# Side-chain swaps in a minibinder for an archaeal DNA-binding protein

The starting design is a 66-residue minibinder with three helices, and modelling finds no reliable placement for it on its target, a CRISPR locus-related DNA-binding protein from Candidatus Bathyarchaeota archaeon. All structures and binding effects here are computed predictions, not laboratory measurements.

Target sequence: MVNRAIILTLGFDEKFAIRALMRAAPLKDDEIVVIIPAIKDERCKKAMDSLKSFCDISGGAMFDVKEVPITEPEIAIATIYRTFSQKLKNGKRLYLNLSGGMRALILETLAAALAVARHIPDIKVEVELENFGGIAEFILSYFMLSPPGSLDLSILTCIKELEAICKHATLDAITSKTRIPRSTVYRRLLDLVEKGYVKLERQGKRVVYSLTDLGRMWA

Starting binder: NLIEEFRKEFDALPPEEKLSYAKIQYEARDRVFESFEERGPTEKARKFAKEYKELATELYEEAKKQ

Each mutant is built on and compared with the best design so far, the current lead. Swaps are always in the binder.

## 1. I24V/F36V/E38Y

Ile24, Phe36 and Glu38 lie in helix 2, with no assignable contacts. The predicted outcome is a loss of affinity. The mutant also lacks a reliable placement, so contacts cannot explain the result.

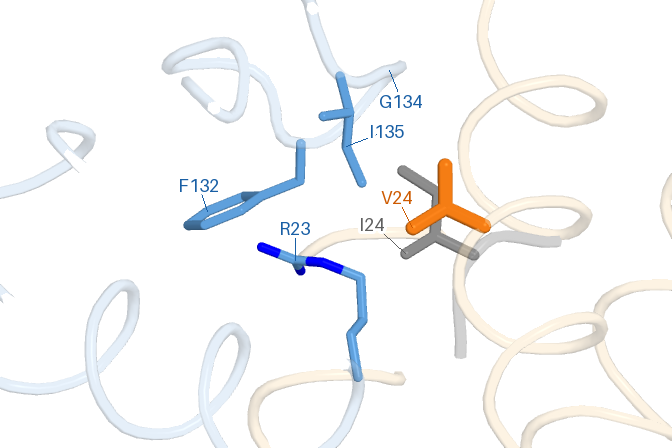
I24V near target Arg23, Phe132, Gly134 and Ile135, with the old side chain gray, the new one orange and target residues blue. Dashes in these pictures mark polar contacts in a single prediction; the description keeps to bonds found in a majority of the models.

## 2. F6V/E9K/E38P

Phe6 and Glu9 sit in helix 1 and Glu38 in helix 2, their partners unknown. These swaps are predicted to yield a looser binder. Its position remains uncertain, though proline, lacking a backbone NH, may disturb helix 2.

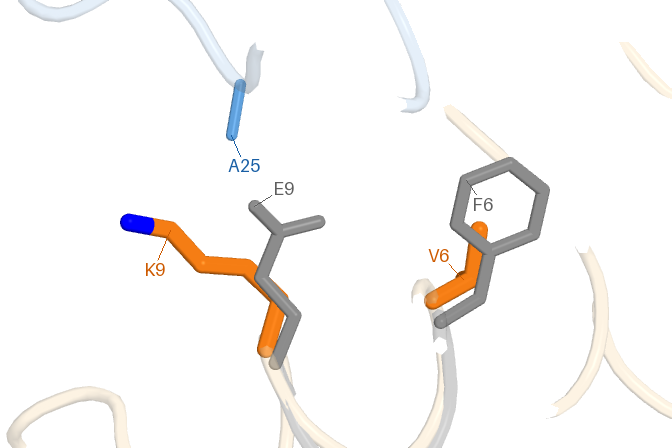
E9K and F6V with target Ala25, the old binder laid onto the new pose.

## 3. E17L/P41A

Glu17 in helix 2 and Pro41 in the following loop have no established partners. The variant is expected to bind far better, and it becomes the current lead.

The binder now settles into a defined position, with Leu17 against target Asn131 and Ala41 against target Ser58. Leucine may offer a better packing surface than charged glutamate, and alanine may relax the loop, but their contributions cannot be separated.

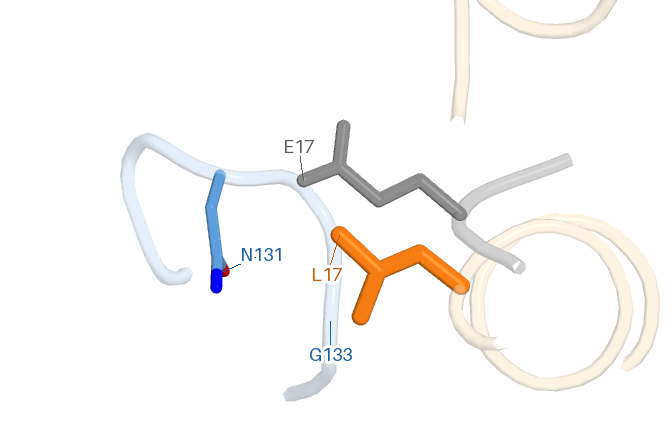
E17L with target Asn131 and Gly133.

## 4. E9L/S35A/A41F

Binder Glu9 forms a salt bridge with target Arg19 and touches target Lys15 and Phe132. Ser35, in helix 2, meets target Ala25 and hydrogen-bonds to the backbone of target Pro26. Ala41 rests on target Ser58.

Predicted binding after these swaps is far worse than the lead's. The defined placement disappears, plausibly because the salt bridge and hydroxyl are removed, or because phenylalanine crowds the loop.

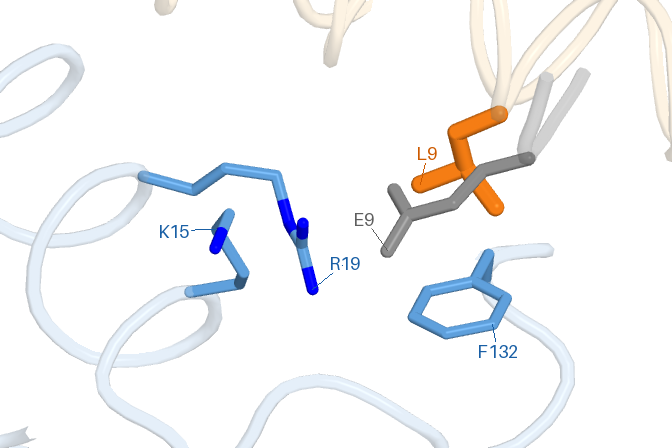
E9L with target Lys15, Arg19 and Phe132.

## 5. R31Y/R39Y/A41N

In helix 2, Arg31 hydrogen-bonds to the backbone of target Arg23. Arg39 lies against target Pro26 to Lys28, Ser58 and Gly59, hydrogen-bonding to Pro26 and Ser58. Binder Ala41 also meets that serine.

Modelled binding is sharply down against the lead, with no dependable placement. Tyrosine probably cannot reproduce arginine's flexible reach toward backbone carbonyls, though the loop swap may contribute.

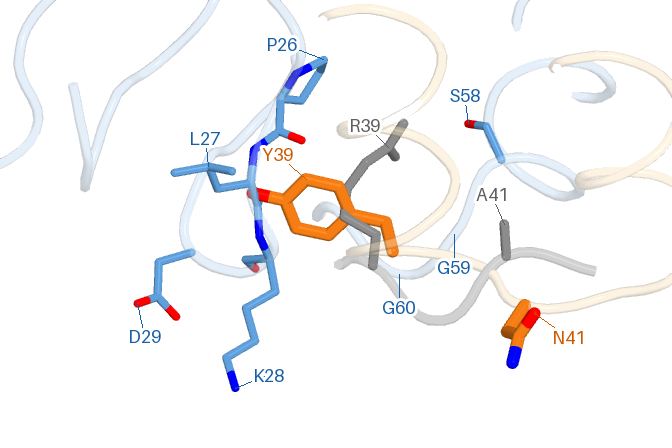
R39Y and A41N, laid onto the earlier design's pose, with target Pro26 to Asp29 and Ser58 to Gly60.

## 6. E5M/R31Y

Glu5, in helix 1, forms a salt bridge with target Lys15, while Arg31 bonds to the target backbone at Arg23. The predicted outcome is a large loss of affinity.

The binder's position becomes uncertain, and methionine cannot maintain the charge pair. Both mutants containing R31Y fare badly, which casts suspicion on that swap without isolating it.

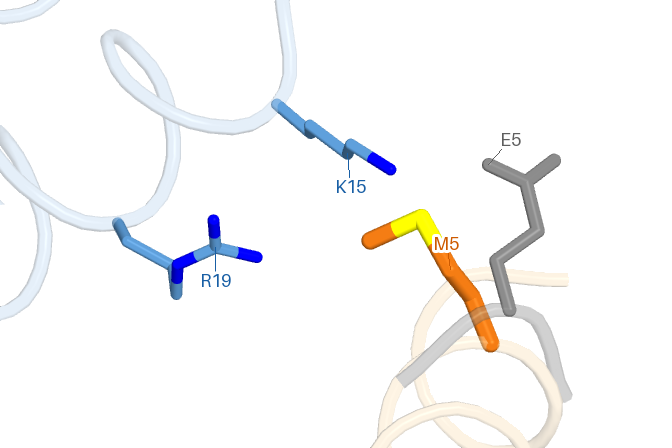
E5M with target Lys15 and Arg19.

## 7. L2I/S35D

Leu2, in helix 1, lies against target Ile18 and Phe54, and Ser35 engages target Ala25 and Pro26. The swaps yield a looser binder in the prediction.

Ile2 retains target Ile18 but loses target Phe54, as does binder Phe36. Asp35 only grazes target Ala25 and Leu27, and the backbone hydrogen bond is gone. Likely causes are isoleucine's different branching and aspartate's inability to donate that bond.

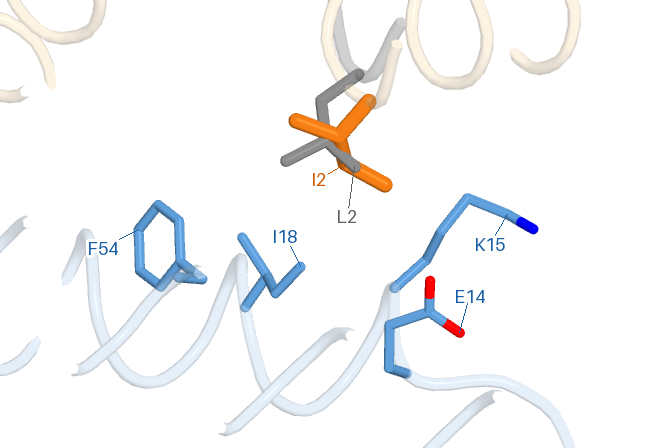
L2I with target Glu14, Lys15, Ile18 and Phe54.

## 8. E38T/Y52R

Glu38 touches target Leu27 and Lys28, hydrogen-bonding to the latter's backbone. Tyr52, in helix 3, leans on target Met22. The variant is expected to bind far worse.

It cannot be placed reliably. Threonine may be too short to reach the backbone, and arginine would bring charge to a hydrophobic contact.

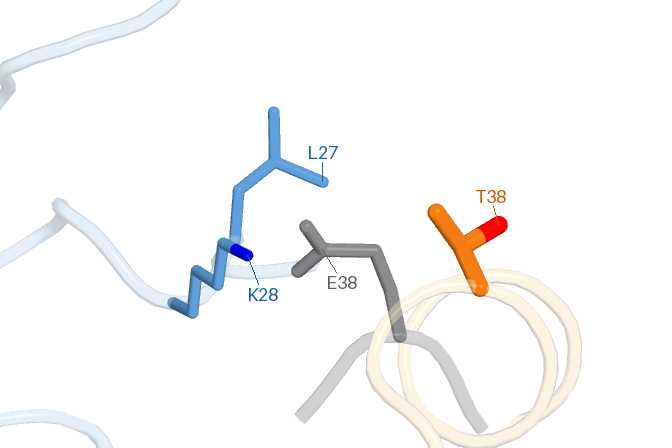
E38T, laid onto the earlier design's pose, with target Leu27 and Lys28.

## 9. L17W/S35L/E38D

Along helix 2, Leu17 meets target Asn131, Ser35 bonds to target Pro26, and Glu38 to target Lys28. Computed binding after the swaps is far worse than the lead's.

No clear binding position survives. Added bulk at 17 and 35, the missing hydroxyl and the shorter acid are all possible causes.

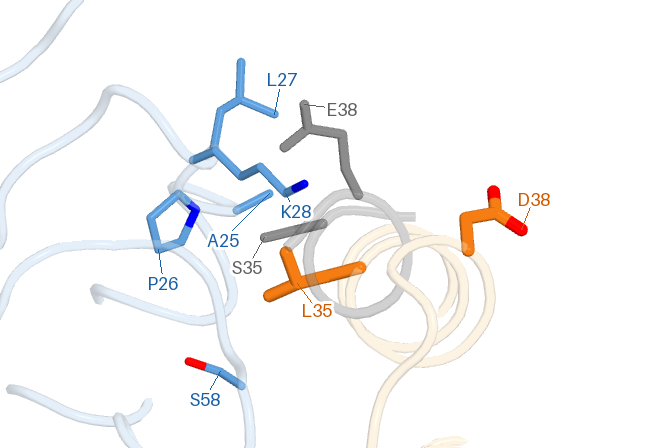
S35L and E38D with target Ala25 to Lys28 and Ser58.

## 10. S20N/A28I/Y52F

In helix 2, Ser20 hydrogen-bonds to the backbone of target Gly133, and Ala28 touches target Arg23. Tyr52 rests on target Met22. Predicted binding is up against the lead, and all three swaps carry forward.

Asn20 and Phe52 preserve their predecessors' contacts, while Ile28 reaches target Met22 as well as Arg23. Binder Glu38 loses its hold on target Lys28 in this model. Fuller hydrophobic cover of the methionine may explain the gain, although no swap is tested alone.

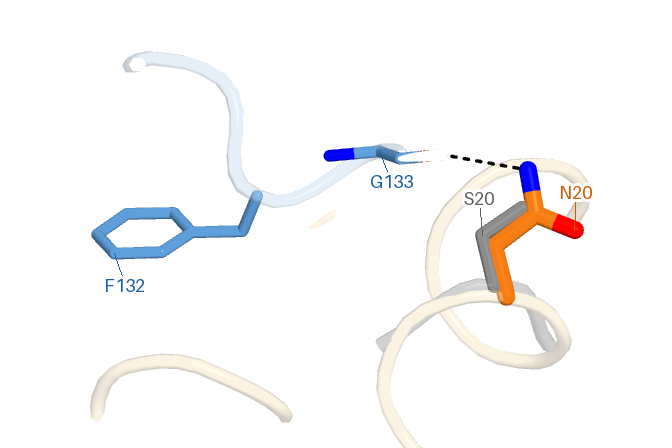
S20N with target Phe132 and Gly133.

## 11. E9N/F48Y/F52N

Glu9 pairs with target Arg19. In helix 3, Phe48 contacts target Met22 and Phe54, and Phe52 shares that methionine. The predicted outcome is a large loss of affinity.

The placement is again unreliable. Neutralizing the acid and adding polar groups to a hydrophobic patch could each be responsible.

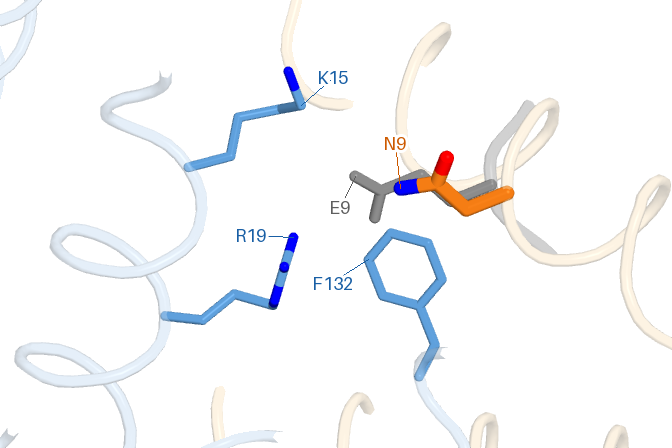
E9N, laid onto the earlier design's pose, with target Lys15, Arg19 and Phe132.

## 12. A45G

Ala45, in helix 3, sits against target Ile57. This single swap is predicted to yield a tighter binder, which becomes the current lead.

Gly45 only brushes that isoleucine, while binder Arg39 regains a backbone-to-backbone hydrogen bond with target Gly60, also seen in mutant 3. Glycine usually costs helix stability, but removing the methyl group may let the nearby backbone fit the target more closely.

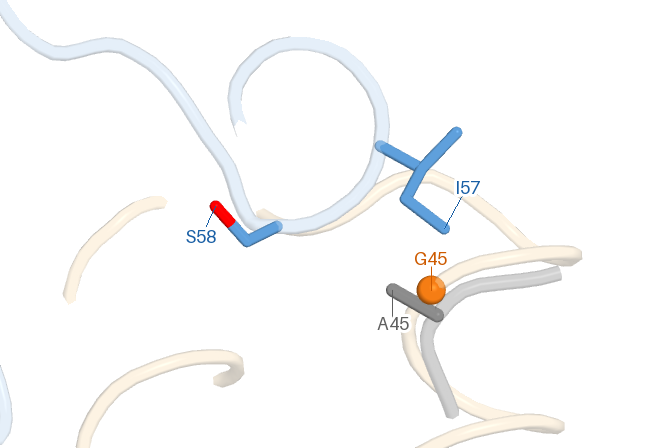
A45G with target Ile57 and Ser58.

## 13. F36M/E38K/R39E

Phe36 contacts target Phe54 and Ser58. In this lead, Glu38 again bonds to the backbone of target Lys28, and Arg39 spans the target segments around Pro26 and Ser58. The variant is expected to bind worse.

Met36 keeps the same partners, but Lys38 makes no lasting contact. Glu39 bonds to the target backbone at Lys28 and Gly60 while losing Pro26 and Ser58. Exchanging the charges apparently rebuilds only part of the network.

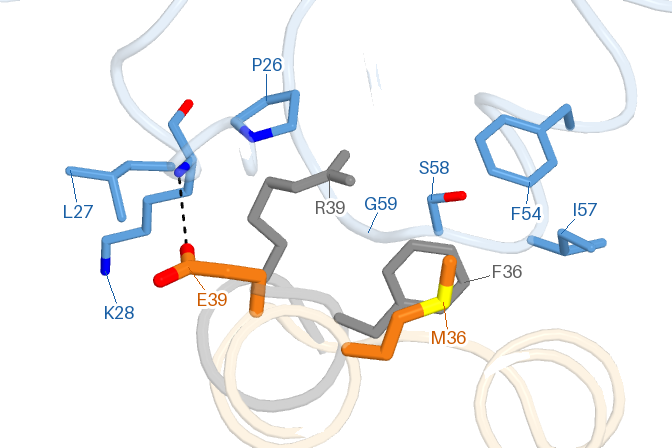
R39E and F36M with target Pro26 to Lys28, Phe54 and Ile57 to Gly59.

## 14. F6E/L13G/F48W

Phe6 lies across target Lys15, Arg19 and Met22. Leu13, in the first loop, touches target Phe132, and Phe48 meets target Met22 and Phe54. Modelled binding afterward is far worse than the lead's.

Glu6 and Gly13 hardly reach the target, Trp48 trades target Met22 for Ile57, and binder Glu5 loses its salt bridge. Reduced hydrophobic packing is a likely cause.

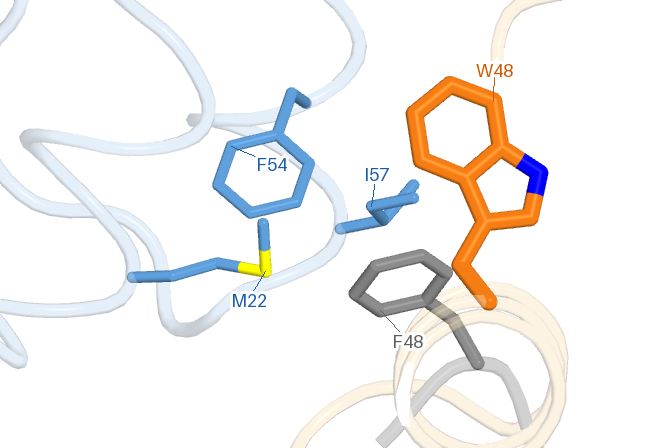
F48W with target Met22, Phe54 and Ile57.

## 15. L2Y/L17R/F48W

Leu2 contacts target Lys15, Ile18 and Phe54, Leu17 meets target Asn131, and Phe48 covers target Met22 and Phe54. Predicted binding is steeply down against the lead.

Tyr2 leaves target Phe54, touches target Arg19 and hydrogen-bonds to the backbone of target Lys15. Arg17 makes only glancing contact, while Trp48 adds target Ile57. The salt bridge to target Lys15 passes from binder Glu5 to Glu9. The larger side chains may displace helix 1, so added contacts need not mean a better fit.

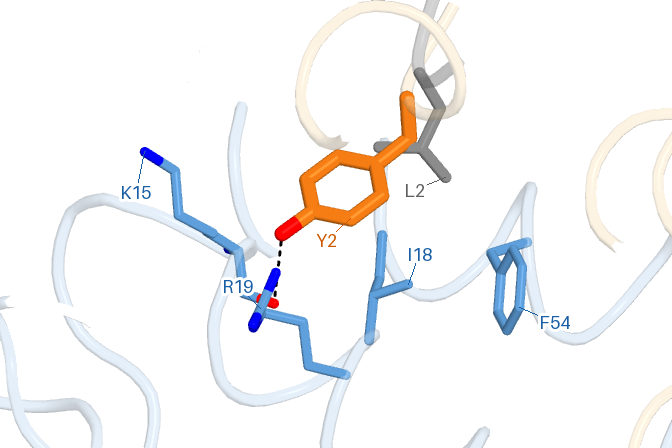
L2Y with target Lys15, Ile18, Arg19 and Phe54.

## The final design and what the target wants

The best design is mutant 12, carrying E17L/S20N/A28I/P41A/A45G/Y52F. It has a confidently modelled interface and is predicted to bind far better than the start.

Final binder: NLIEEFRKEFDALPPELKLNYAKIQYEIRDRVFESFEERGATEKGRKFAKEFKELATELYEEAKKQ

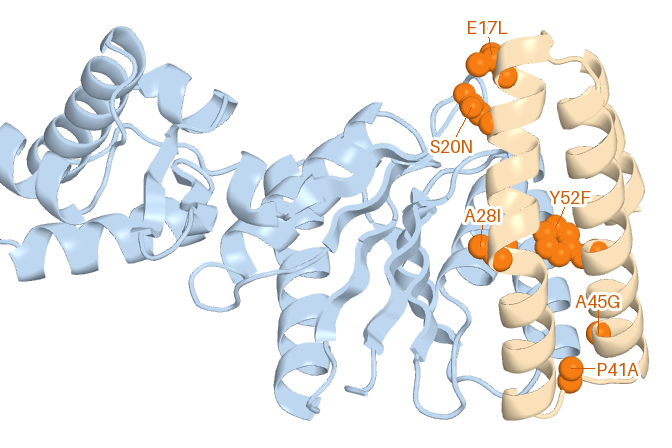
The final complex, with the target pale blue, the binder pale orange and side chains that differ from the start as orange spheres.

The predictions favor hydrophobic cover over target Met22 and Phe54, supplied by binder Leu2, Phe6, Ile28, Val32, Phe36, Phe48 and Phe52. Along target Asn131 to Ile135, the favored design packs binder Leu13, Leu17, Tyr21 and Ile24, with Asn20 adding a backbone hydrogen bond.

Around these patches, they favor glutamates at binder positions 5 and 9, opposite target Lys15 and Arg19. Binder Arg31, Ser35, Glu38 and Arg39 supply the reach and polar groups to bond with the target backbone. Small residues, alanine at 41 and glycine at 45, suit the approach to target Ile57 and Ser58.

The predictions disfavor removing those salt bridges and hydrogen bonds, making the hydrophobic patch polar, or enlarging binder positions 2, 17, 41 and 48. Only A45G is tested alone, so the other preferences are inferences from combined swaps and modelled contacts.